# Side-chain replacements in a minibinder against a thioredoxin domain

The surface covered by the binder is made largely of loops, edged by helix and strand, and it mixes exposed aromatic and aliphatic side chains with several arginines. It belongs to a thioredoxin domain-containing protein from unclassified Candidatus Tectomicrobia. All structures and binding effects described here are computed predictions, not measurements.

Target sequence: MTVWTFQKTAVFGAALLACLLGLKPPAGAAEPRFHVLQTVPPGTPPLADFTFPDLGGKPRRLSEWRGKVVLLAFFATWCPLCNEEMPRLSKLQKRYEARGFSVLAVSIDRVGAGPVGWWARERGLAYPILQDSSFSSRATHGVRFVPTLYLLGREMRPAARAVGSVDWEGKEASGLIERLLAPALAARREGGP

Starting binder, 63 residues: QSEYNTNPEKYEQQKEFYKEQSDKTEKISDTEFIFYFDEGDIGTIKVTLRKGKNTKIEYFPAQ

In silico complex, binder last:
Amino acid sequence: MTVWTFQKTAVFGAALLACLLGLKPPAGAAEPRFHVLQTVPPGTPPLADFTFPDLGGKPRRLSEWRGKVVLLAFFATWCPLCNEEMPRLSKLQKRYEARGFSVLAVSIDRVGAGPVGWWARERGLAYPILQDSSFSSRATHGVRFVPTLYLLGREMRPAARAVGSVDWEGKEASGLIERLLAPALAARREGGP
Amino acid sequence: QSEYNTNPEKYEQQKEFYKEQSDKTEKISDTEFIFYFDEGDIGTIKVTLRKGKNTKIEYFPAQ
Repeated sequence: MTVWTFQKTAVFGAALLACLLGLKPPAGAAEPRFHVLQTVPPGTPPLADFTFPDLGGKPRRLSEWRGKVVLLAFFATWCPLCNEEMPRLSKLQKRYEARGFSVLAVSIDRVGAGPVGWWARERGLAYPILQDSSFSSRATHGVRFVPTLYLLGREMRPAARAVGSVDWEGKEASGLIERLLAPALAARREGGP
Repeated sequence: QSEYNTNPEKYEQQKEFYKEQSDKTEKISDTEFIFYFDEGDIGTIKVTLRKGKNTKIEYFPAQ
């Protein structure tokens, strides 16, 4: 069985050991950043499809991105973590898009496209943005917190789920992205006995 | 993050959303709330929302 919570164990271990030894945390430690990056078991079915309008009002389906590795990000303009996280995803998009990667952002704001569009433009967001203004993704995709992200393989199968701020350029996350981008046929030939 | 919790509209949008979506809400005071999200086998998310202060988010693994 694959353990989903490796990241949490390492973080807790370091903090608990310091407390047991009577040590204080280092001075100037960054504000607590609690997040979960969880790998999803192999064979998990594709994420449920959806249809949401883009900022121009055109209906778009998640299945339109089939064939690409997708970082699906649910966010809100009133969310302070989203204010920090969403601009970082533009850099990730630029890094990987030529290799078949896309960020796909879904706003859960209950406002129209105008306010969401201004918020996104002000932050230089450079990826598709859709609107779930009725918040139907709560029921269909288990979104109860923002930001919530799914890293999807080319068949829309989730490889990881993240809540909060994640270092997508860090070794664990970038390694997952690179594996999903790798050609399956090339990997098979190299891995053959 | 604290400026989102000093803006009354954004603070209220967070409070309204977390109150609606959480499994349990604790009112600590008029300016401090705690919201719990039970993610089953994955664990629990605890959100502490404080007016004028950073939102604290804590993750507790199952078991």

At the outset, the binder's helix lies against target Trp78, Ile108, Phe135 and Phe145, while its strands reach target Phe34, Val36, Leu81, Arg144 and Arg161. Each step makes a replacement in the parent sequence, meaning the best design so far, and is compared with that parent.

## Step 1: Tyr18Thr

Binder Tyr18, in the helix, rests against target Phe145. According to the structural model, Tyr18Thr leaves binding essentially unaffected. Threonine still reaches Phe145, which suggests that this contact does not require a ring. The binder shifts, bringing its Lys10 near the similarly charged target Arg123 and taking its Tyr4 away from target Trp78, Cys79 and a hydrogen bond with Asn83. The parent stays.

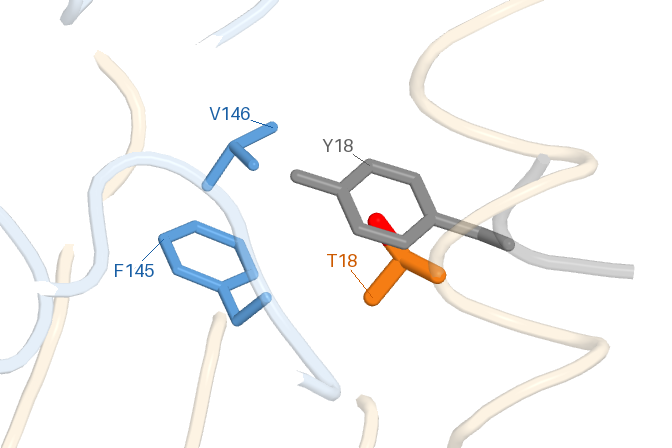
Tyr18Thr beside target Phe145 and Val146, with the old side chain gray, the new one orange and target residues blue. The close-ups each come from a single predicted structure, whose polar contacts are dashed; the text counts only contacts that most of the models share.

## Step 2: Glu20Arg

Glu20 of the binder helix forms a salt bridge with target Arg110. The Glu20Arg variant, built from the parent sequence, is predicted to bind neither more strongly nor more weakly. An attractive pair gives way to neighboring positive charges, yet the cost is negligible, perhaps because long surface side chains can turn toward water. The replacement is set aside.

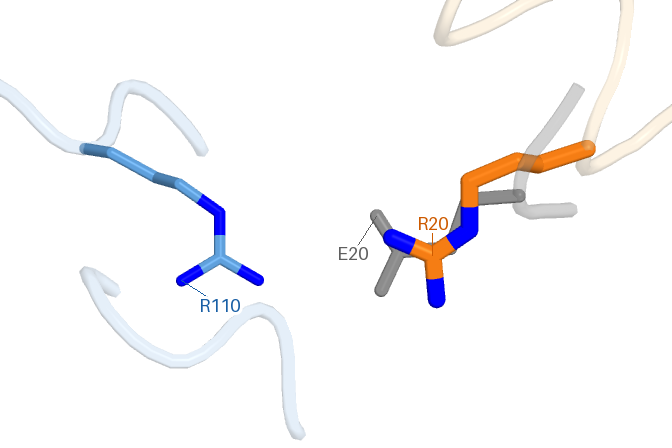
Glu20Arg and target Arg110.

## Step 3: Phe17Tyr

Binder Phe17 sits among target Trp78, Ile108, Phe135 and Arg144. Basically, Phe17Tyr moves predicted binding nowhere. The ring keeps these neighbors, and its new hydroxyl forms a hydrogen bond with the Arg144 backbone. That bond may only repay the cost of taking the hydroxyl out of water. Phenylalanine remains.

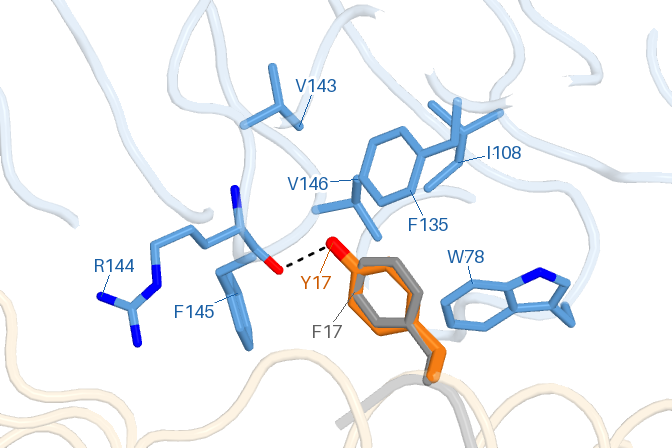
Phe17Tyr among target Trp78, Ile108, Phe135 and Arg144.

## Step 4: Ile45Trp

Ile45, on the binder's third strand, only grazes target Val163. What happens to predicted binding with Ile45Trp is that it stays put. The larger indole spans target Val36, Phe145 and Val163. Elsewhere, binder Gln1 meets target Glu84, and binder Tyr4 hydrogen-bonds to the target's Thr77 backbone. The contacts do not explain why these additions bring no benefit, and the parent is unchanged.

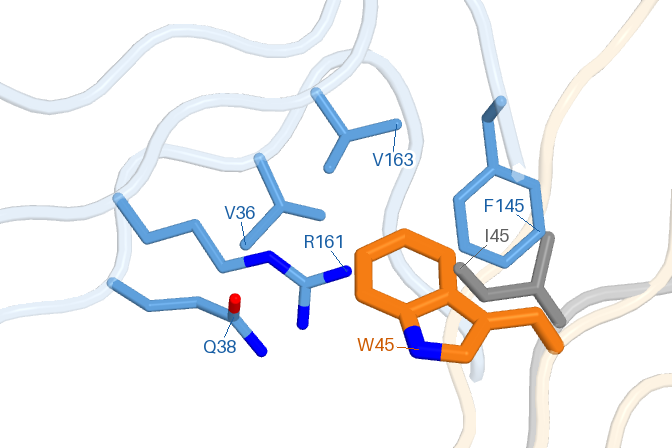
Ile45Trp with target Val36, Phe145 and Val163.

## Step 5: Tyr18Ile

The ring of binder Tyr18 lies against target Phe145. In the structural model, Tyr18Ile decreases binding sharply. Isoleucine makes only glancing contact with Phe145, and binder Tyr4 loses the same contacts as in step 1.

Since threonine is tolerated, neither the missing ring nor the Tyr4 changes suffice as an explanation. A poorer fit against Phe145 may contribute, although the size of the drop remains unexplained. Tyr18 is kept.

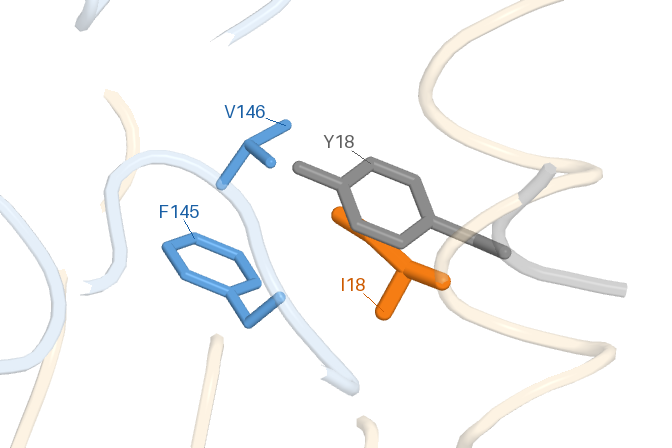
Tyr18Ile next to target Phe145 and Val146.

## Step 6: Gln21Glu

Binder Gln21, in the helix, touches target Phe135, Arg138 and Arg144, with a hydrogen bond to Arg138 and a backbone hydrogen bond to Arg144. Built from the parent sequence, the Gln21Glu variant is the stronger binder in the prediction.

Glutamate turns the Arg138 interaction into a salt bridge while preserving the Phe135 contact and the backbone bond. Adding a complementary charge with almost no change in shape is the likely source of the gain. Binder Tyr4 also bonds to the target's Thr77 backbone, while binder Glu20 loses its bridge to target Arg110. This variant becomes the parent sequence.

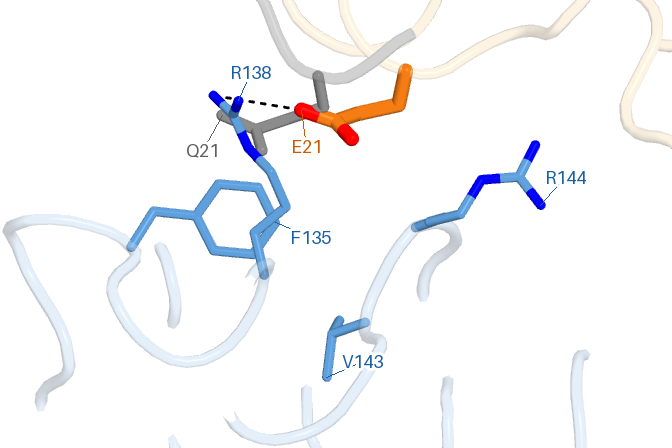
Gln21Glu facing target Phe135, Arg138 and Arg144.

## Step 7: Tyr59Leu

In the new parent, Tyr59 on the binder's fourth strand contacts target Arg33, His35 and Val36. Basically, Tyr59Leu leaves computed binding where it is. Leucine settles against target Phe34 and Val36, and binder Ile45 also reaches Phe34. One set of loop contacts appears to substitute for another, so the parent stays.

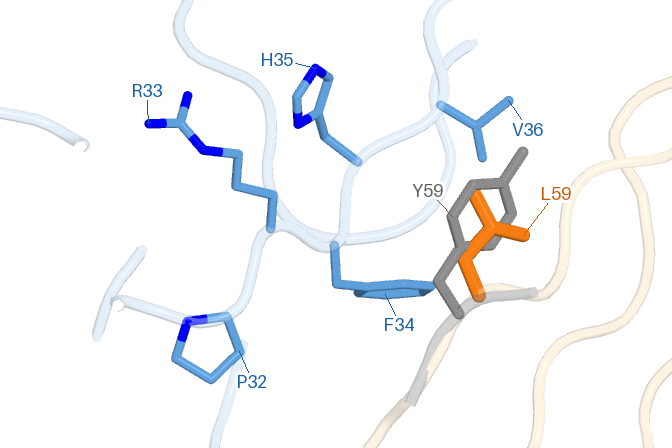
Tyr59Leu along the target loop from Pro32 to Val36.

## Step 8: Glu21Arg

Binder Glu21 pairs with target Arg138, touches Phe135 and has a backbone hydrogen bond to Arg144. With Glu21Arg, predicted binding goes down steeply. Arginine still touches Phe135 and Arg138, but it now sets positive charge against positive charge. The backbone bond disappears, as does the bond from binder Tyr4 to target Thr77. Repulsion in place of attraction is the probable cause, and Glu21 is retained.

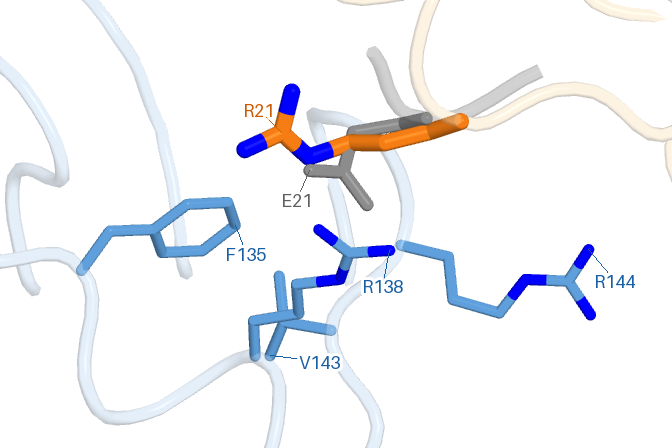
Glu21Arg with target Phe135, Arg138 and Arg144.

## Step 9: Tyr59Phe

Binder Tyr59 lies along target Arg33, His35 and Val36. According to the structural model, Tyr59Phe has no appreciable effect on binding. Like leucine, phenylalanine contacts target Phe34 and Val36, so the tyrosine hydroxyl seems dispensable. The replacement is not carried forward.

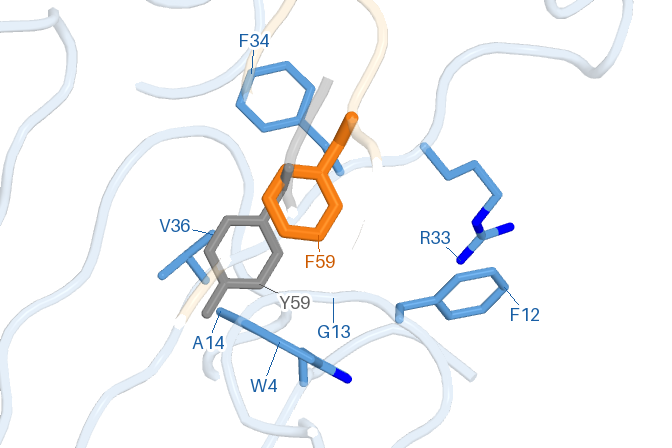
Tyr59Phe near target Arg33, Phe34 and Val36.

## Step 10: Glu39Phe

Glu39, on the binder's second strand, makes a salt bridge with target Arg161. The Glu39Phe variant is predicted to bind more strongly than its parent. The bridge is gone, and the ring instead lies against target Phe145 and Val163. As the binder adjusts, its Tyr59 picks up target Phe34.

Covering this nonpolar patch is probably worth more than the ion pair, for which water competes. The variant, now carrying Gln21Glu/Glu39Phe, becomes the parent sequence.

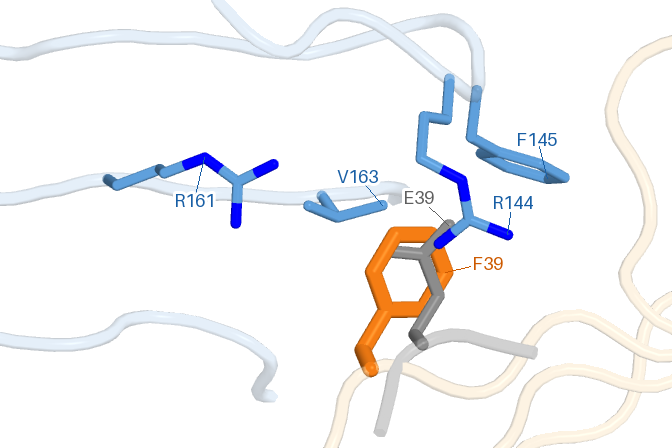
Glu39Phe among target Arg144, Phe145, Arg161 and Val163.

## Step 11: Lys19Ser

Lys19 of the binder helix has no persistent contact with the target. Basically, Lys19Ser pushes predicted binding neither up nor down. Serine finds no lasting partner either, as expected for a position outside the interface. A shift brings binder Tyr18 onto target Trp78 and takes binder Ile57 off target Phe34. Lysine stays.

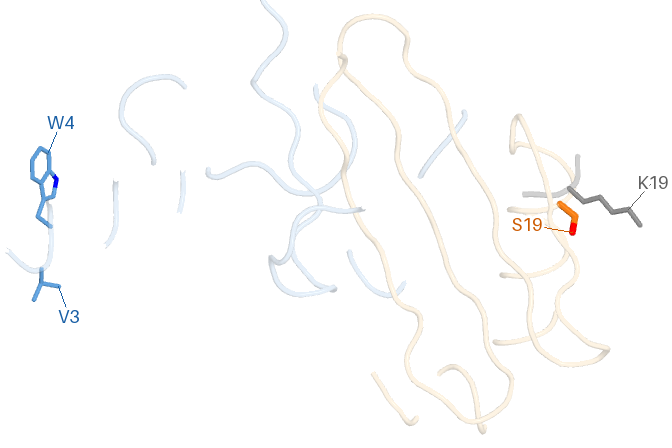
Lys19Ser, shown with target Val3 and Trp4.

## Step 12: Phe37Leu

Binder Phe37, on the second strand, leans on target Phe145. What happens with Phe37Leu is that predicted binding goes down. Leucine touches target Arg144 instead, as does binder Glu21. Meanwhile, binder Phe39 loses target Val163, and binder Val47 loses target Phe145. The flat ring may therefore both contact Phe145 and help seat its neighbors on the nonpolar patch. Phe37 is kept.

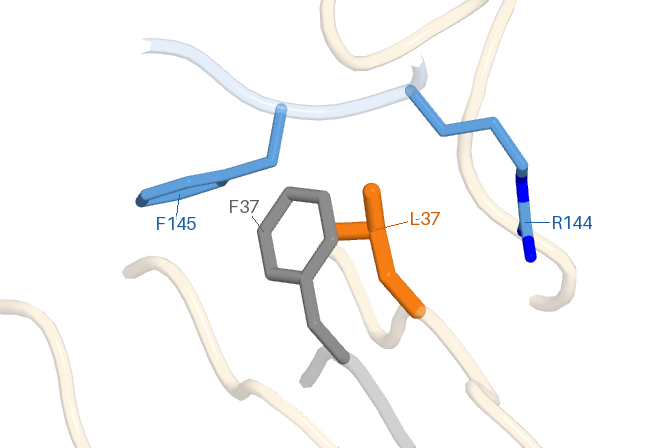
Phe37Leu beside target Arg144 and Phe145.

## Step 13: Phe39Ile

Binder Phe39 covers target Phe145 and Val163. According to the structural model, Phe39Ile leaves binding about the same. Isoleucine keeps only the Val163 contact. Also lost are a hydrogen bond from binder Tyr4 to target Trp119 and a salt bridge from binder Glu20 to target Arg138.

Together with step 10, this suggests that position 39 benefits from nonpolar contact with Val163 and need not be aromatic. The parent keeps phenylalanine.

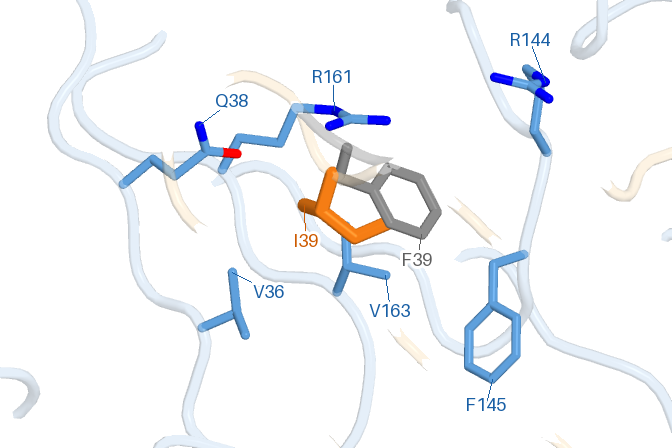
Phe39Ile with target Phe145, Arg161 and Val163.

## Step 14: Glu21Arg

In the parent carrying Phe39, binder Glu21 still has its salt bridge to target Arg138 and its backbone bond to target Arg144. Built on this background, the Glu21Arg variant is by far the weaker binder in the prediction.

Arginine touches target Phe135, Arg138 and Arg144, and binder Tyr4 loses its bond to target Trp119. Unlike in step 8, the backbone bond to Arg144 survives. The charge reversal beside Arg138 is common to both cases, which strengthens it as the explanation. Glu21 stays.

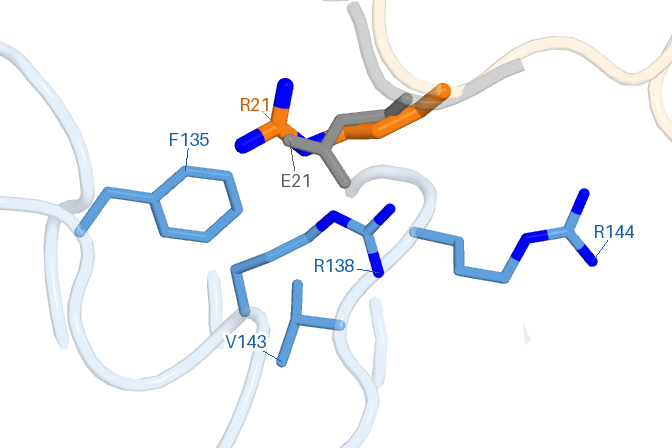
Glu21Arg near target Phe135, Arg138 and Arg144.

## Step 15: Tyr59Trp

Binder Tyr59 now rests on target Phe34 and Val36. Basically, Tyr59Trp sends computed binding in neither direction. Tryptophan touches only Phe34, which binder Ile57 no longer reaches. With leucine, phenylalanine and tryptophan all matching tyrosine, this loop appears undemanding about the size of its hydrophobic partner. The parent is unchanged.

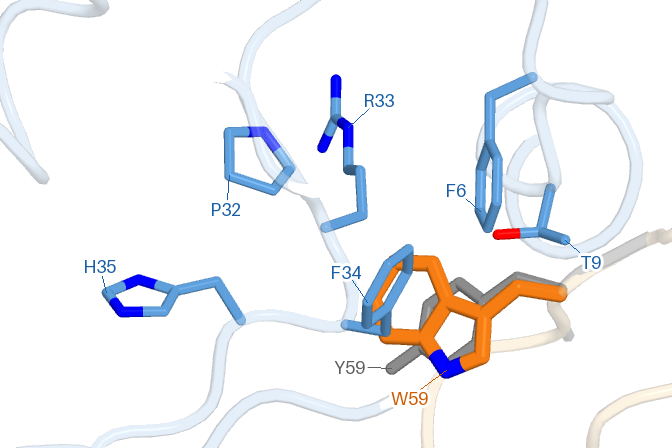
Tyr59Trp near target Arg33, Phe34 and His35, with the old binder superimposed on the new pose.

## Step 16: Lys10Glu

Lys10 of the binder helix lies against target Trp78 and hydrogen-bonds to the backbone of target Thr77. With Lys10Glu, predicted binding goes up. Glutamate keeps the Trp78 contact but gives up the hydrogen bond, and the binder resettles. Its Gln14 bonds to the target's Trp78 backbone, its Ile57 reaches target Pro80, and its Tyr4 moves to target Leu81, leaving Trp78, Asn83 and Trp119.

Glu10 forms no salt bridge, so the gain may be indirect. It could come from the new seating, or from a better charge match with an arginine-rich surface where Lys10 can approach target Arg123. This variant becomes the parent sequence.

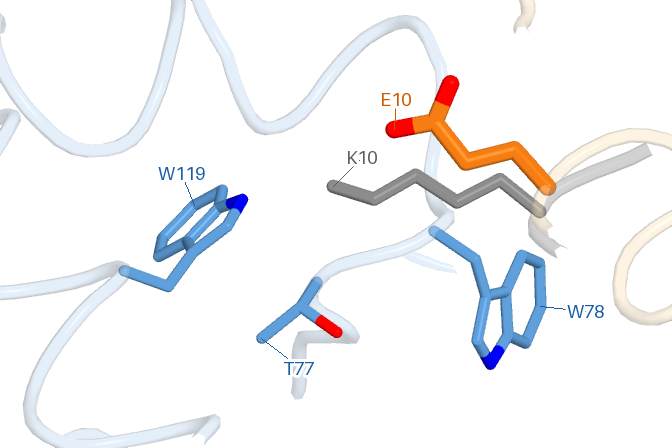
Lys10Glu with target Thr77, Trp78 and Trp119.

## Step 17: Glu10Asp

Binder Glu10 touches target Trp78. According to the structural model, Glu10Asp leaves binding unaffected. The shorter acid still reaches Trp78, while binder Glu21 gains contact with target Phe135 and binder Val47 with target Phe145. The result is consistent with charge mattering more than length at position 10. Glutamate is retained.

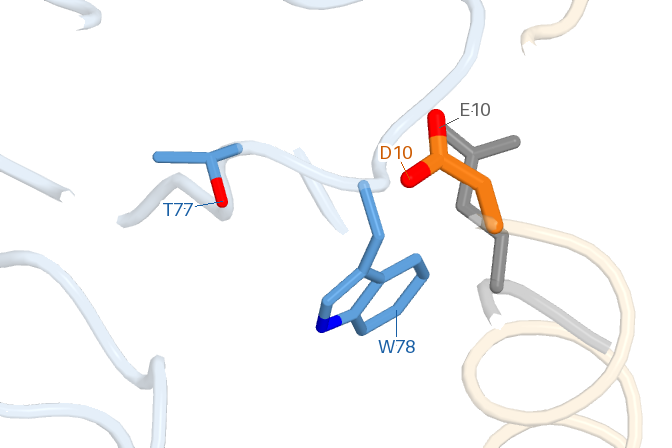
Glu10Asp beside target Thr77 and Trp78.

## Step 18: Ile57Leu

Ile57, on the binder's fourth strand, sits against target Pro80 and Leu81. The Ile57Leu variant is predicted to be neither stronger nor weaker than its parent. Leucine touches the same residues, suggesting that either branching pattern fits this nonpolar spot. The parent stays.

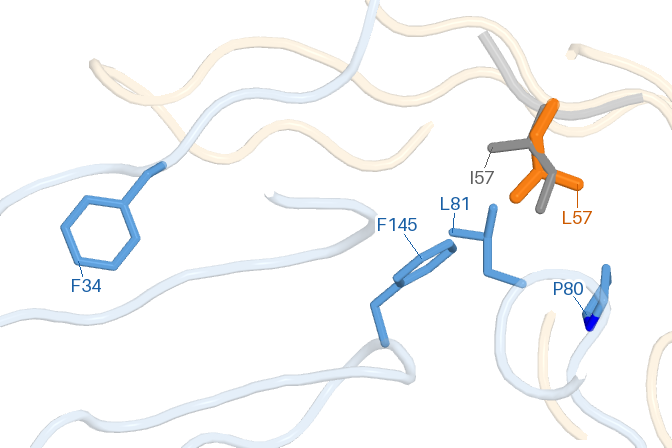
Ile57Leu with target Pro80, Leu81 and Phe145.

## The resulting design

The best design is the parent established in step 16, carrying Lys10Glu/Gln21Glu/Glu39Phe. It is predicted to bind far better than the starting sequence, and its interface is modelled with confidence.

Final binder sequence: QSEYNTNPEEYEQQKEFYKEESDKTEKISDTEFIFYFDFGDIGTIKVTLRKGKNTKIEYFPAQ

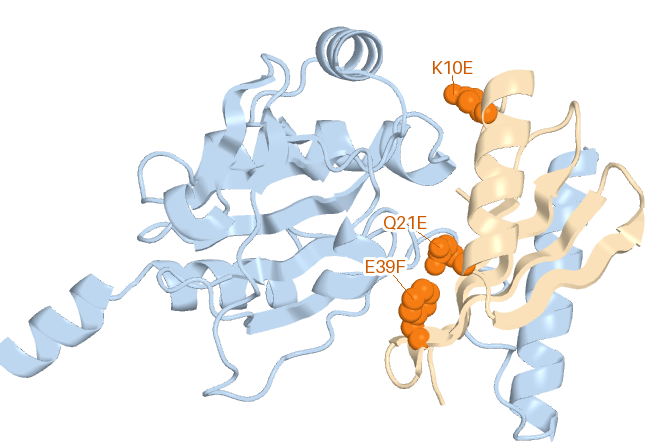
The final complex, with the target pale blue, the binder pale orange and the side chains that differ from the start as orange spheres.

## What this target wants from a binder

The predictions favor nonpolar coverage around target Phe145, which binder Phe17, Tyr18, Phe37, Phe39 and Ile45 all touch. Position 37 does better with phenylalanine than leucine. Position 39 prefers a hydrophobic side chain reaching target Val163, either phenylalanine or isoleucine, over glutamate. Position 17 accepts phenylalanine or tyrosine amid target Trp78, Ile108 and Phe135, and position 18 accepts tyrosine or threonine.

They also favor well-placed acids: glutamate at binder position 21, opposite target Arg138, and glutamate or aspartate at position 10, beside target Trp78. In the final model, binder Glu16 and Asp23 pair with target Arg110 and Arg144, although neither position is varied here. Binder positions 57 and 59 tolerate each hydrophobic alternative tried, against target Pro80 and Leu81 and against the Phe34 loop, respectively.

The replacements to avoid, by these predictions, are arginine at 21 and isoleucine at 18, followed by leucine at 37. Extra bulk at 45 or 59 brings no computed gain, and charge reversal is harmless at 20 but costly at 21, so each contact has to be judged in its own surroundings.